Minibinder designs against an HMA domain-containing protein from Ureaplasma

Target sequence (possibly one domain of the protein): MTYLLLTSSNMHCGSCATNIRDALKEFELSNLNVNILSNEIEVEFDENNYQIQQILDSLSKHGFSSEIVEQYKY

Starting binder: SREELIRDIIRYLVRVKKRAKSEGVNEEEVAELVDRIIKRLSSASEKKIRKVKEKVDNNSVEAFLMPEALEELLEILN

A model of the two together, with the target as the first chain:
Amino acid sequence: MTYLLLTSSNMHCGSCATNIRDALKEFELSNLNVNILSNEIEVEFDENNYQIQQILDSLSKHGFSSEIVEQYKY
Amino acid sequence: SREELIRDIIRYLVRVKKRAKSEGVNEEEVAELVDRIIKRLSSASEKKIRKVKEKVDNNSVEAFLMPEALEELLEILN
């Protein structure tokens, strides 16, 4: 299981939480928390199913280029 | 479950790292100790994980800005 905390500067819109969830809807995530006030995306997933880069690429494709703040494997 | 306990502890310790950074208090040592605690959680017994969970539930984030408090969590996981 991988815990991933991301930040993106493009999270200032009223629909950003919905759009970020749509960008990640193809992934079977164990957790997804979008915090617009802190510009953070918290994601948990099974790293046997997905690579972190797939998460980042999908976000970028939908306009939410992101940087990794924290990542932990557990 | 074991995974839920670990997830809750990680989220709490990430808040500790953020608070240390924003207040400029022991930032590097807190970050190092938090990373070590989380690494040990992945292989720790559920009994030890529950002890850590109890500690984080019964204390404020501010208590863990002191490295000695974080070292106490590492000792539980030994």

All structures and binding outcomes here are computational predictions, and none has been measured.

Design 1, E3R/V14I, is expected to be a much stronger binder than the starting sequence. Both swaps are in the binder's first helix. Val14 reached only Tyr3 on the target's strands, whereas the larger Ile14 also meets target Leu5, Glu70 and Tyr72. Arg3 rests against target Met1 and Tyr74, which Glu3 only grazed. Fuller nonpolar packing and a charge better suited to an acidic surface could both contribute. This design becomes the parent.

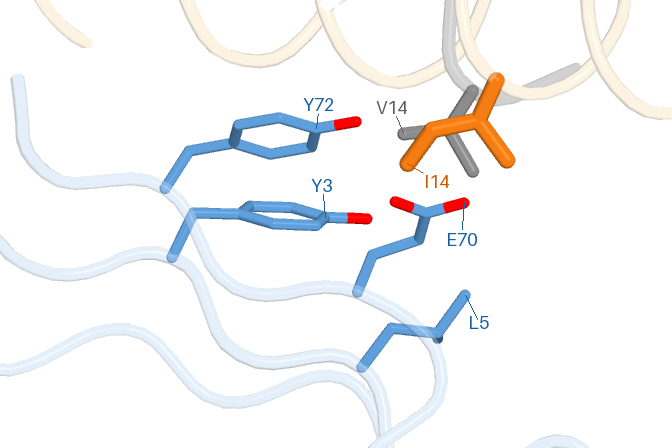
V14I beside target Tyr3, Leu5, Glu70 and Tyr72, with the old side chain in gray, the new one in orange and target residues in blue. The close-ups each come from a single predicted structure, whose polar contacts are dashed; the text follows the consensus of the predictions, so the two can differ.

Design 2, R3E/I6Q, comes out far behind the parent in the prediction. In the parent, Arg3 lies against target Met1 and Tyr74, and Ile6 against Tyr74. The variant cannot be placed reliably, so its contacts are unknown. The starting binder docked with Glu3, which suggests that putting polar glutamine beside the tyrosine ring is part of the problem.

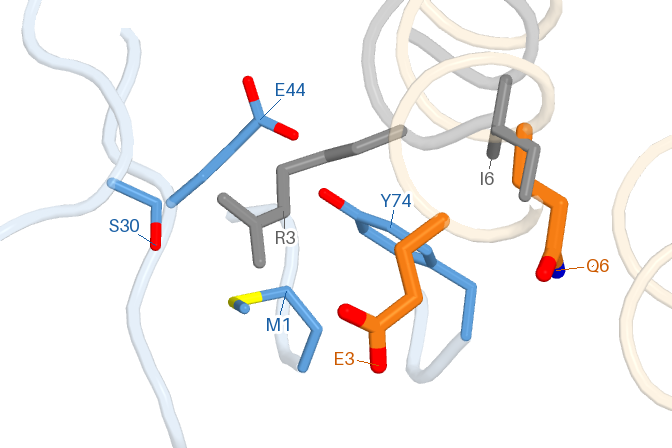
R3E and I6Q with target Met1, Ser30, Glu44 and Tyr74.

With R11H/K18E, design 3, predicted affinity decreases sharply. In the first helix, Arg11 and Lys18 formed salt bridges with target Glu42 and Glu40, respectively. His11 instead touches target Tyr3 and hydrogen-bonds to Glu44, while Glu18 puts a negative charge near target Glu40. Binder Arg7 also loses its bridge to target Glu44. Three missing ion pairs and a likely repulsion plausibly explain the result.

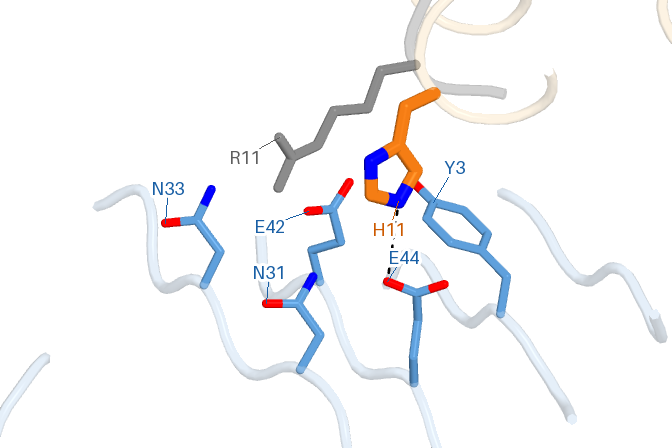
R11H among target Tyr3, Asn31, Asn33, Glu42 and Glu44.

Design 4 carries R7F/K17E and gives a large predicted loss. Phe7 keeps the arginine's contacts with target Asn31 and Glu44 and adds Tyr3, but cannot form the salt bridge to Glu44. Further along the first helix, Lys17 paired with target Glu70 and hydrogen-bonded to Tyr72. Glu17 does neither and brings its own negative charge near Glu70. The added packing apparently cannot make up for the poorer charge match.

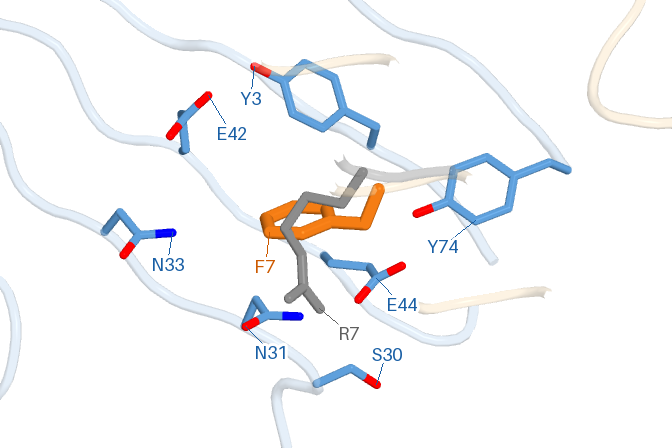
R7F with target Tyr3, Asn31, Glu42 and Glu44.

For design 5, K18R/I38V, predicted affinity increases. Arg18 keeps the salt bridge to target Glu40, and Val38, in the second helix, stays against target Tyr72 as isoleucine did. Binder Asp35 no longer sits near the like-charged target Glu70, though it loses a hydrogen bond to Tyr72, and binder Ile14 leaves target Leu5. Arginine's broader charged tip or the eased repulsion may help, but the contacts do not settle it. Both swaps are carried into the new parent.

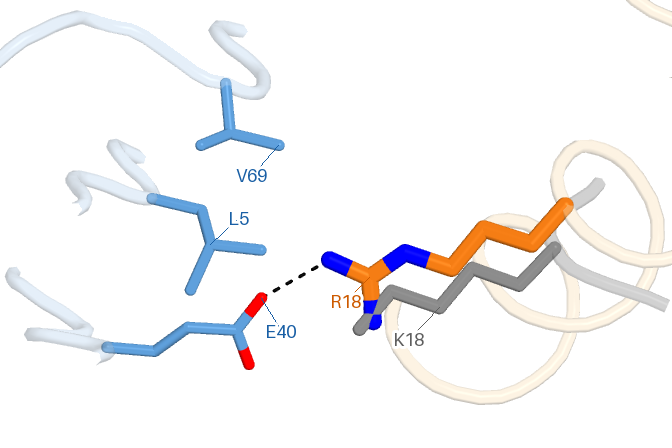
K18R near target Leu5, Glu40 and Val69.

Design 6, S42G/S43T, comes out ahead in the prediction. In the second helix, Ser42 lay against target Tyr74, which Gly42 only brushes. Neither serine nor threonine at binder position 43 makes a consistent contact with the target. The contacts therefore offer no clear explanation. This design takes over as the parent.

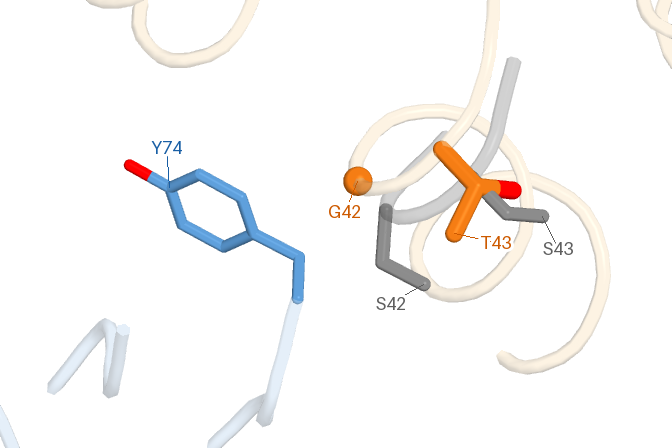
S42G and S43T beside target Tyr74.

Design 7, R7Y/D35N, is expected to be a much weaker binder. Tyr7 leans on target Tyr3 and Glu42 and hydrogen-bonds to the latter, giving up Arg7's contact with Asn31 and salt bridge to Glu44. Binder residue 35 only skims target Tyr72 as either aspartate or asparagine. The change at position 7 is the likelier cause, with a neutral hydrogen bond substituting poorly for an ion pair. The parent stays.

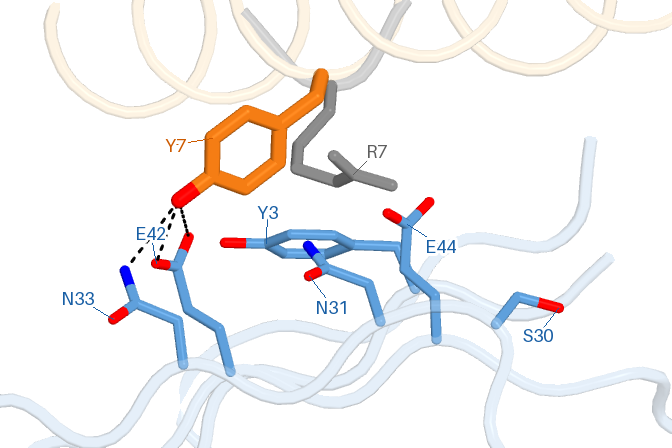
R7Y with target Tyr3, Asn31, Glu42 and Glu44.

A large predicted loss follows from I10E/R18K in design 8, and no dependable bound structure emerges. The parent's Ile10, in the first helix, nestles among target Tyr3, Tyr72 and Tyr74, where a carboxylate would be costly to bury. Lys18 bridged to target Glu40 in earlier designs, as Arg18 does in the parent, so suspicion falls mainly on Glu10.

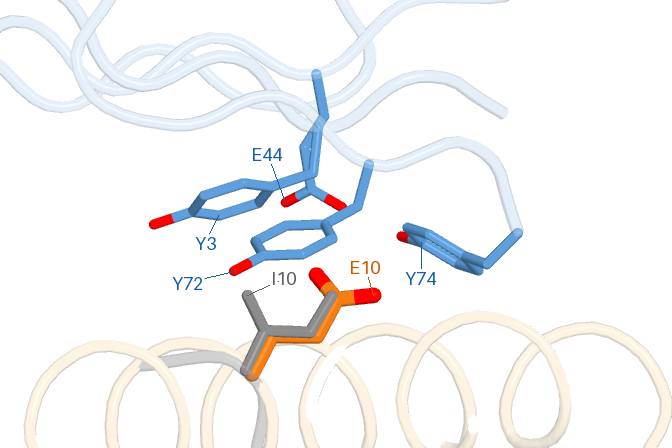
I10E, with the variant overlaid on the earlier design's pose, beside target Tyr3, Glu44, Tyr72 and Tyr74.

Design 9, R18Y/V38A, falls far behind in the prediction. Tyr18 lies against target Glu70 and hydrogen-bonds to it, and the salt bridge to Glu40 is gone. Ala38 still contacts target Tyr72, but with less nonpolar surface than valine offers. Either the lost charge or the thinner packing could be responsible.

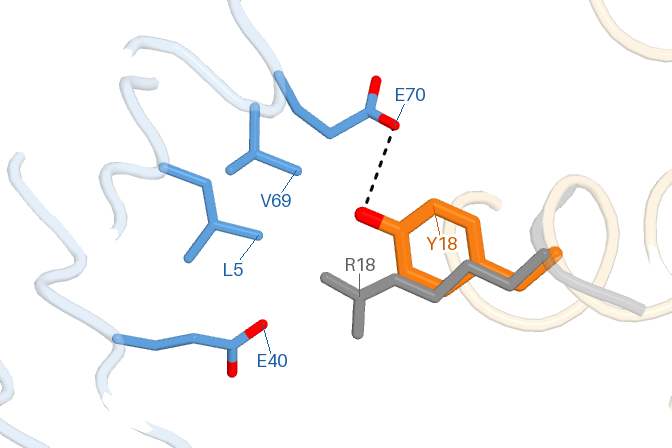
R18Y near target Leu5, Glu40, Val69 and Glu70.

Predicted affinity drops steeply for R7K/V34Y, design 10. The parent's Arg7 bridges to target Glu44, and its Val34, in the second helix, sits against target Tyr72. The variant's placement is too uncertain to show new contacts. The shorter lysine may miss its partner and the bulky tyrosine may crowd the interface, but both ideas are conjecture.

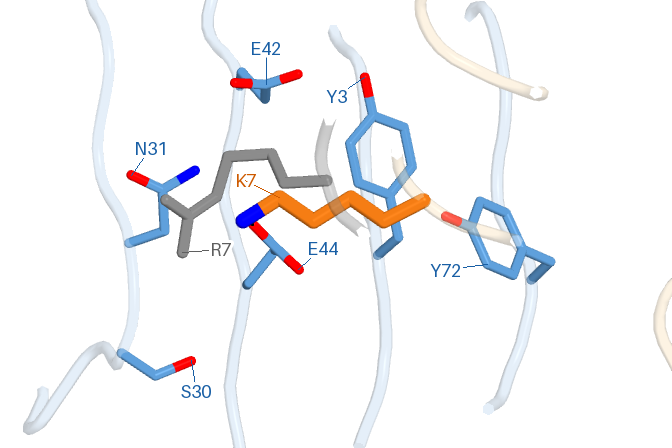
R7K with target Tyr3, Asn31, Glu42, Glu44 and Tyr72.

Design 11, K17Q/K39E, is expected to be a weaker binder. Gln17 keeps the hydrogen bond to target Tyr72, but its salt bridge to Glu70 becomes a neutral hydrogen bond. Residue 39, in the second helix, is only marginally in touch with target Lys73 before and after. Binder Val38 gains contact with target Tyr74. Positive charge at position 17 seems to add something beyond hydrogen bonding, although both swaps make the binder more negative.

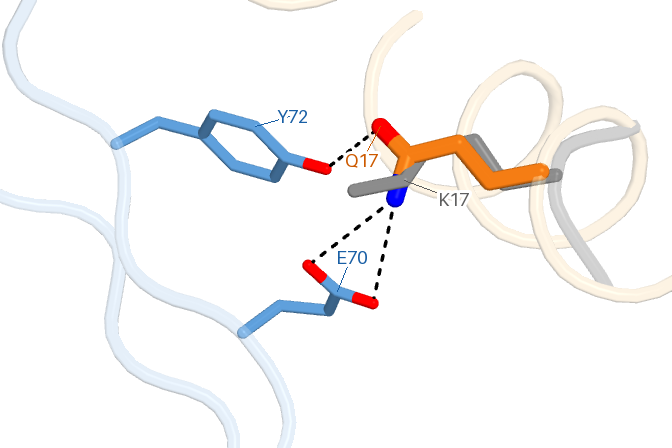
K17Q beside target Glu70 and Tyr72.

Design 12 combines R3T/R7K, for a large predicted loss. Arg3, which in the current parent rests on target Ser30, gives way to a threonine with no lasting target contact. Lys7 only grazes target Asn31, Glu42 and Glu44, and the salt bridge disappears even though the charge is kept. Binder Val38 again picks up target Tyr74. Arginine's length and flat, multiply hydrogen-bonding tip may be what position 7 needs.

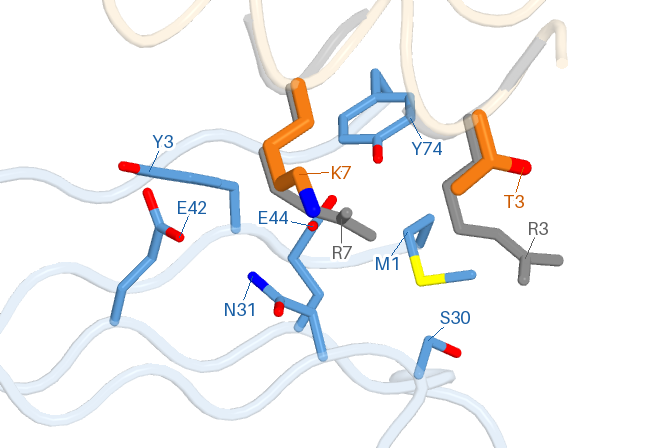
R7K and R3T with target Met1, Ser30, Asn31, Glu42 and Glu44.

Design 13, I6V/R7K, also trails far behind in the prediction. Val6 keeps the contact with target Tyr74, and binder Val38 reaches that ring too, but Lys7 once more fails to bridge to target Glu44. Three different partner swaps have now accompanied R7K with similar results, which implicates the lysine without testing it alone.

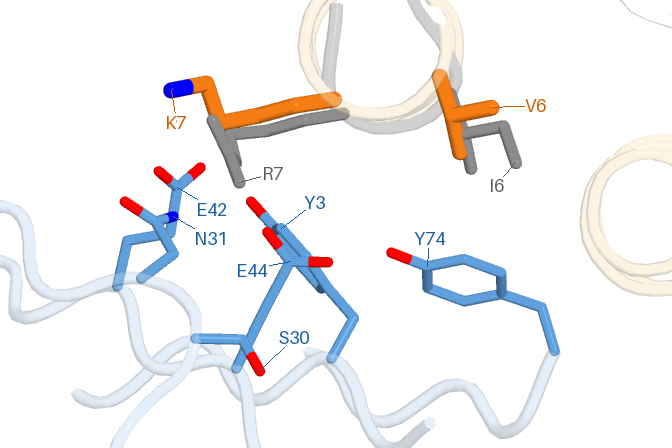
R7K and I6V with target Asn31, Glu42, Glu44 and Tyr74.

With R11S/D35V in design 14, predicted affinity decreases greatly. Ser11 is too short to replace the salt bridge to target Glu42 and makes no regular contact. Val35 meets target Tyr72 more fully than aspartate did, and binder Val38 gains target Tyr74. However, binder Ile10 loses target Tyr72, and Arg7 packs less well against target Glu44. The second helix's new contacts appear not to repay what the first helix gives up.

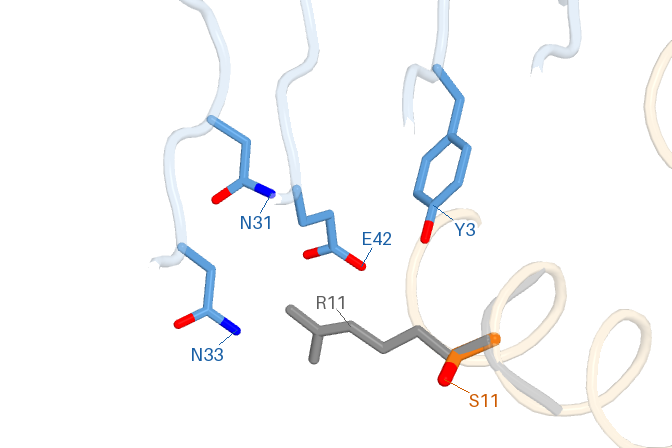
R11S among target Tyr3, Asn31, Asn33 and Glu42.

Design 15, R11F/R18I, is expected to bind much more weakly, and the model finds no trustworthy position for it. The two arginines paired with target Glu42 and Glu40. Their hydrophobic replacements can neither balance nor hydrogen-bond to those carboxylates, which probably accounts for the result.

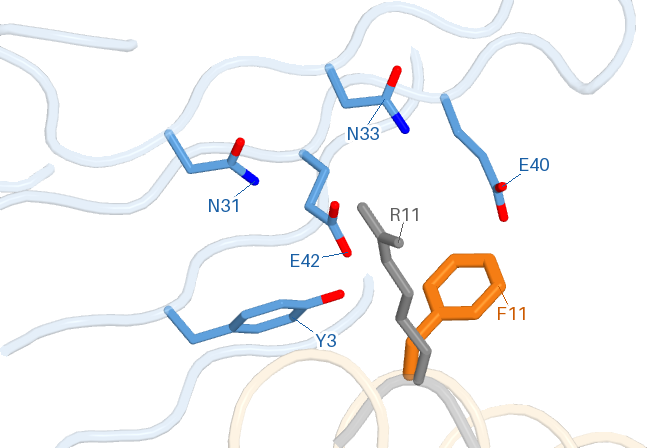
R11F with target Tyr3, Asn31, Asn33, Glu40 and Glu42.

R11A/G42A, design 16, brings a large predicted loss. Ala11 has no stable target contact, so the bridge to target Glu42 is again missing. Binder Ala42 sits against target Tyr74, which glycine scarcely met, while binder Val34 comes away from target Tyr72. The lost ion pair is a likely cause, though the added methyl may also nudge the second helix.

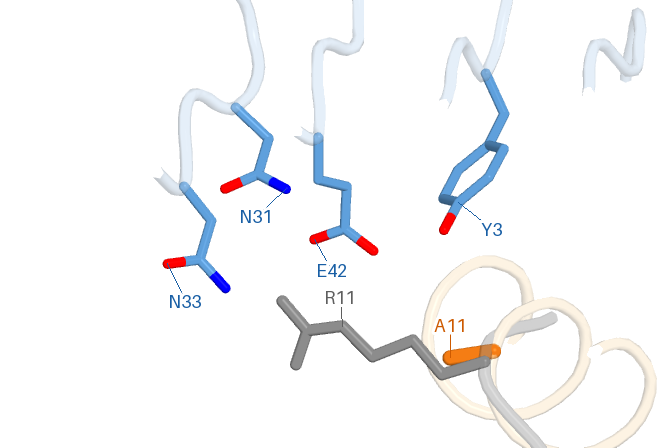
R11A among target Tyr3, Asn31, Asn33 and Glu42.

Design 17, I6T/R11K, comes out far behind in the prediction. Thr6 remains against target Tyr74 but is smaller and more polar than isoleucine. Lys11 just brushes target Tyr3 and Glu42, without the arginine's salt bridge. As at position 7, positive charge alone does not seem to secure the pairing.

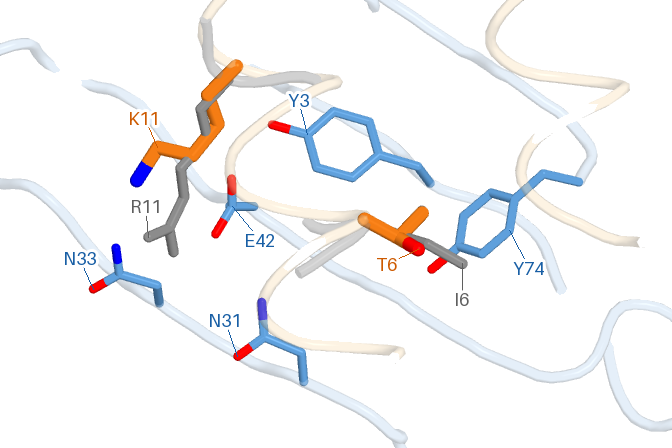
R11K and I6T with target Tyr3, Asn33, Glu42 and Tyr74.

For design 18, R11K/D35Y, predicted affinity decreases. Lys11 again misses the bridge to target Glu42. Tyr35 settles against target Tyr72, which aspartate hardly reached, while binder Ile10 loses contact with that ring. The predicted loss is smaller than in design 17, so Thr6 may have added harm there, or Tyr35 may partly compensate here.

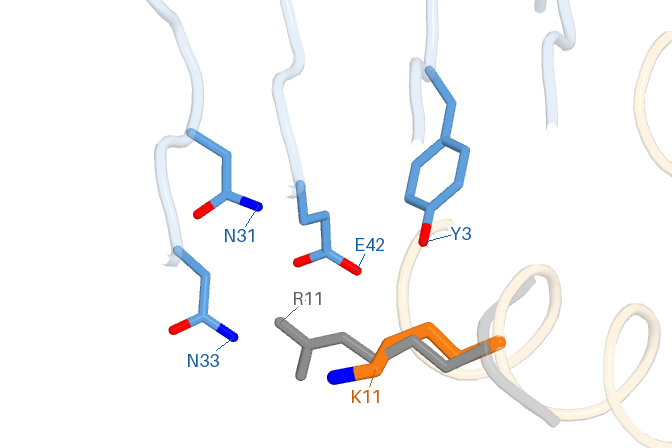
R11K among target Tyr3, Asn31, Asn33 and Glu42.

Design 19, R18H/G42A, is expected to be a far weaker binder. The shorter, mostly neutral His18 trades the salt bridge with target Glu40 for a hydrogen bond to Glu70. Binder Ile14 and Lys17 gain packing with target Leu5 and Glu70, respectively. As in design 16, Ala42 meets target Tyr74 and binder Val34 leaves target Tyr72. The missing bridge, a shifted second helix or both could be at fault.

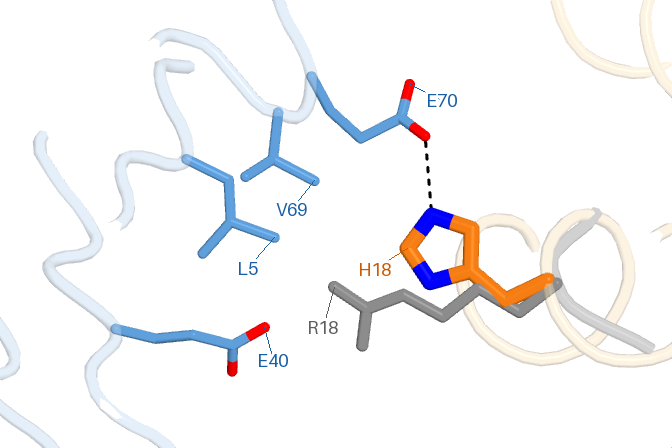
R18H near target Leu5, Glu40, Val69 and Glu70.

The best design overall is design 6, which carries E3R/V14I/K18R/I38V/S42G/S43T. Its interface is modelled with confidence, and it is expected to be a much stronger binder than the starting sequence.

Final binder: SRRELIRDIIRYLIRVKRRAKSEGVNEEEVAELVDRIVKRLGTASEKKIRKVKEKVDNNSVEAFLMPEALEELLEILN

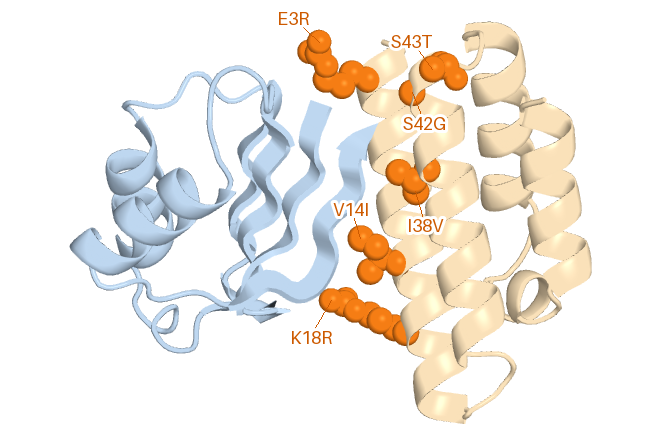
The whole final complex, with the target in pale blue, the binder in pale orange and side chains that differ from the start as orange spheres.

The predictions favor a binder whose first helix offers long, positive side chains to the glutamates on the target's strands. Binder Arg7 pairs with target Glu44, Arg11 with Glu42, Lys17 with Glu70 and Arg18 with Glu40. Lysine forms the bridge from position 18, but positions 7 and 11 appear to need arginine. Arg3, beside target Ser30, is also part of the favored design.

Alongside these charges, the predictions favor branched nonpolar side chains against the target's tyrosines. Binder Ile10 contacts target Tyr3, Tyr72 and Tyr74, Ile6 covers Tyr74, and Ile14 spans Tyr3, Glu70 and Tyr72. From the second helix, Val34 and Val38 rest against target Tyr72. Swaps were always made in pairs, so the role of any single one is inferred. The patterns to avoid, as predicted, are acidic residues facing the glutamates, polar or charged residues at binder positions 6 and 10, and trading a salt bridge for extra packing or a neutral hydrogen bond.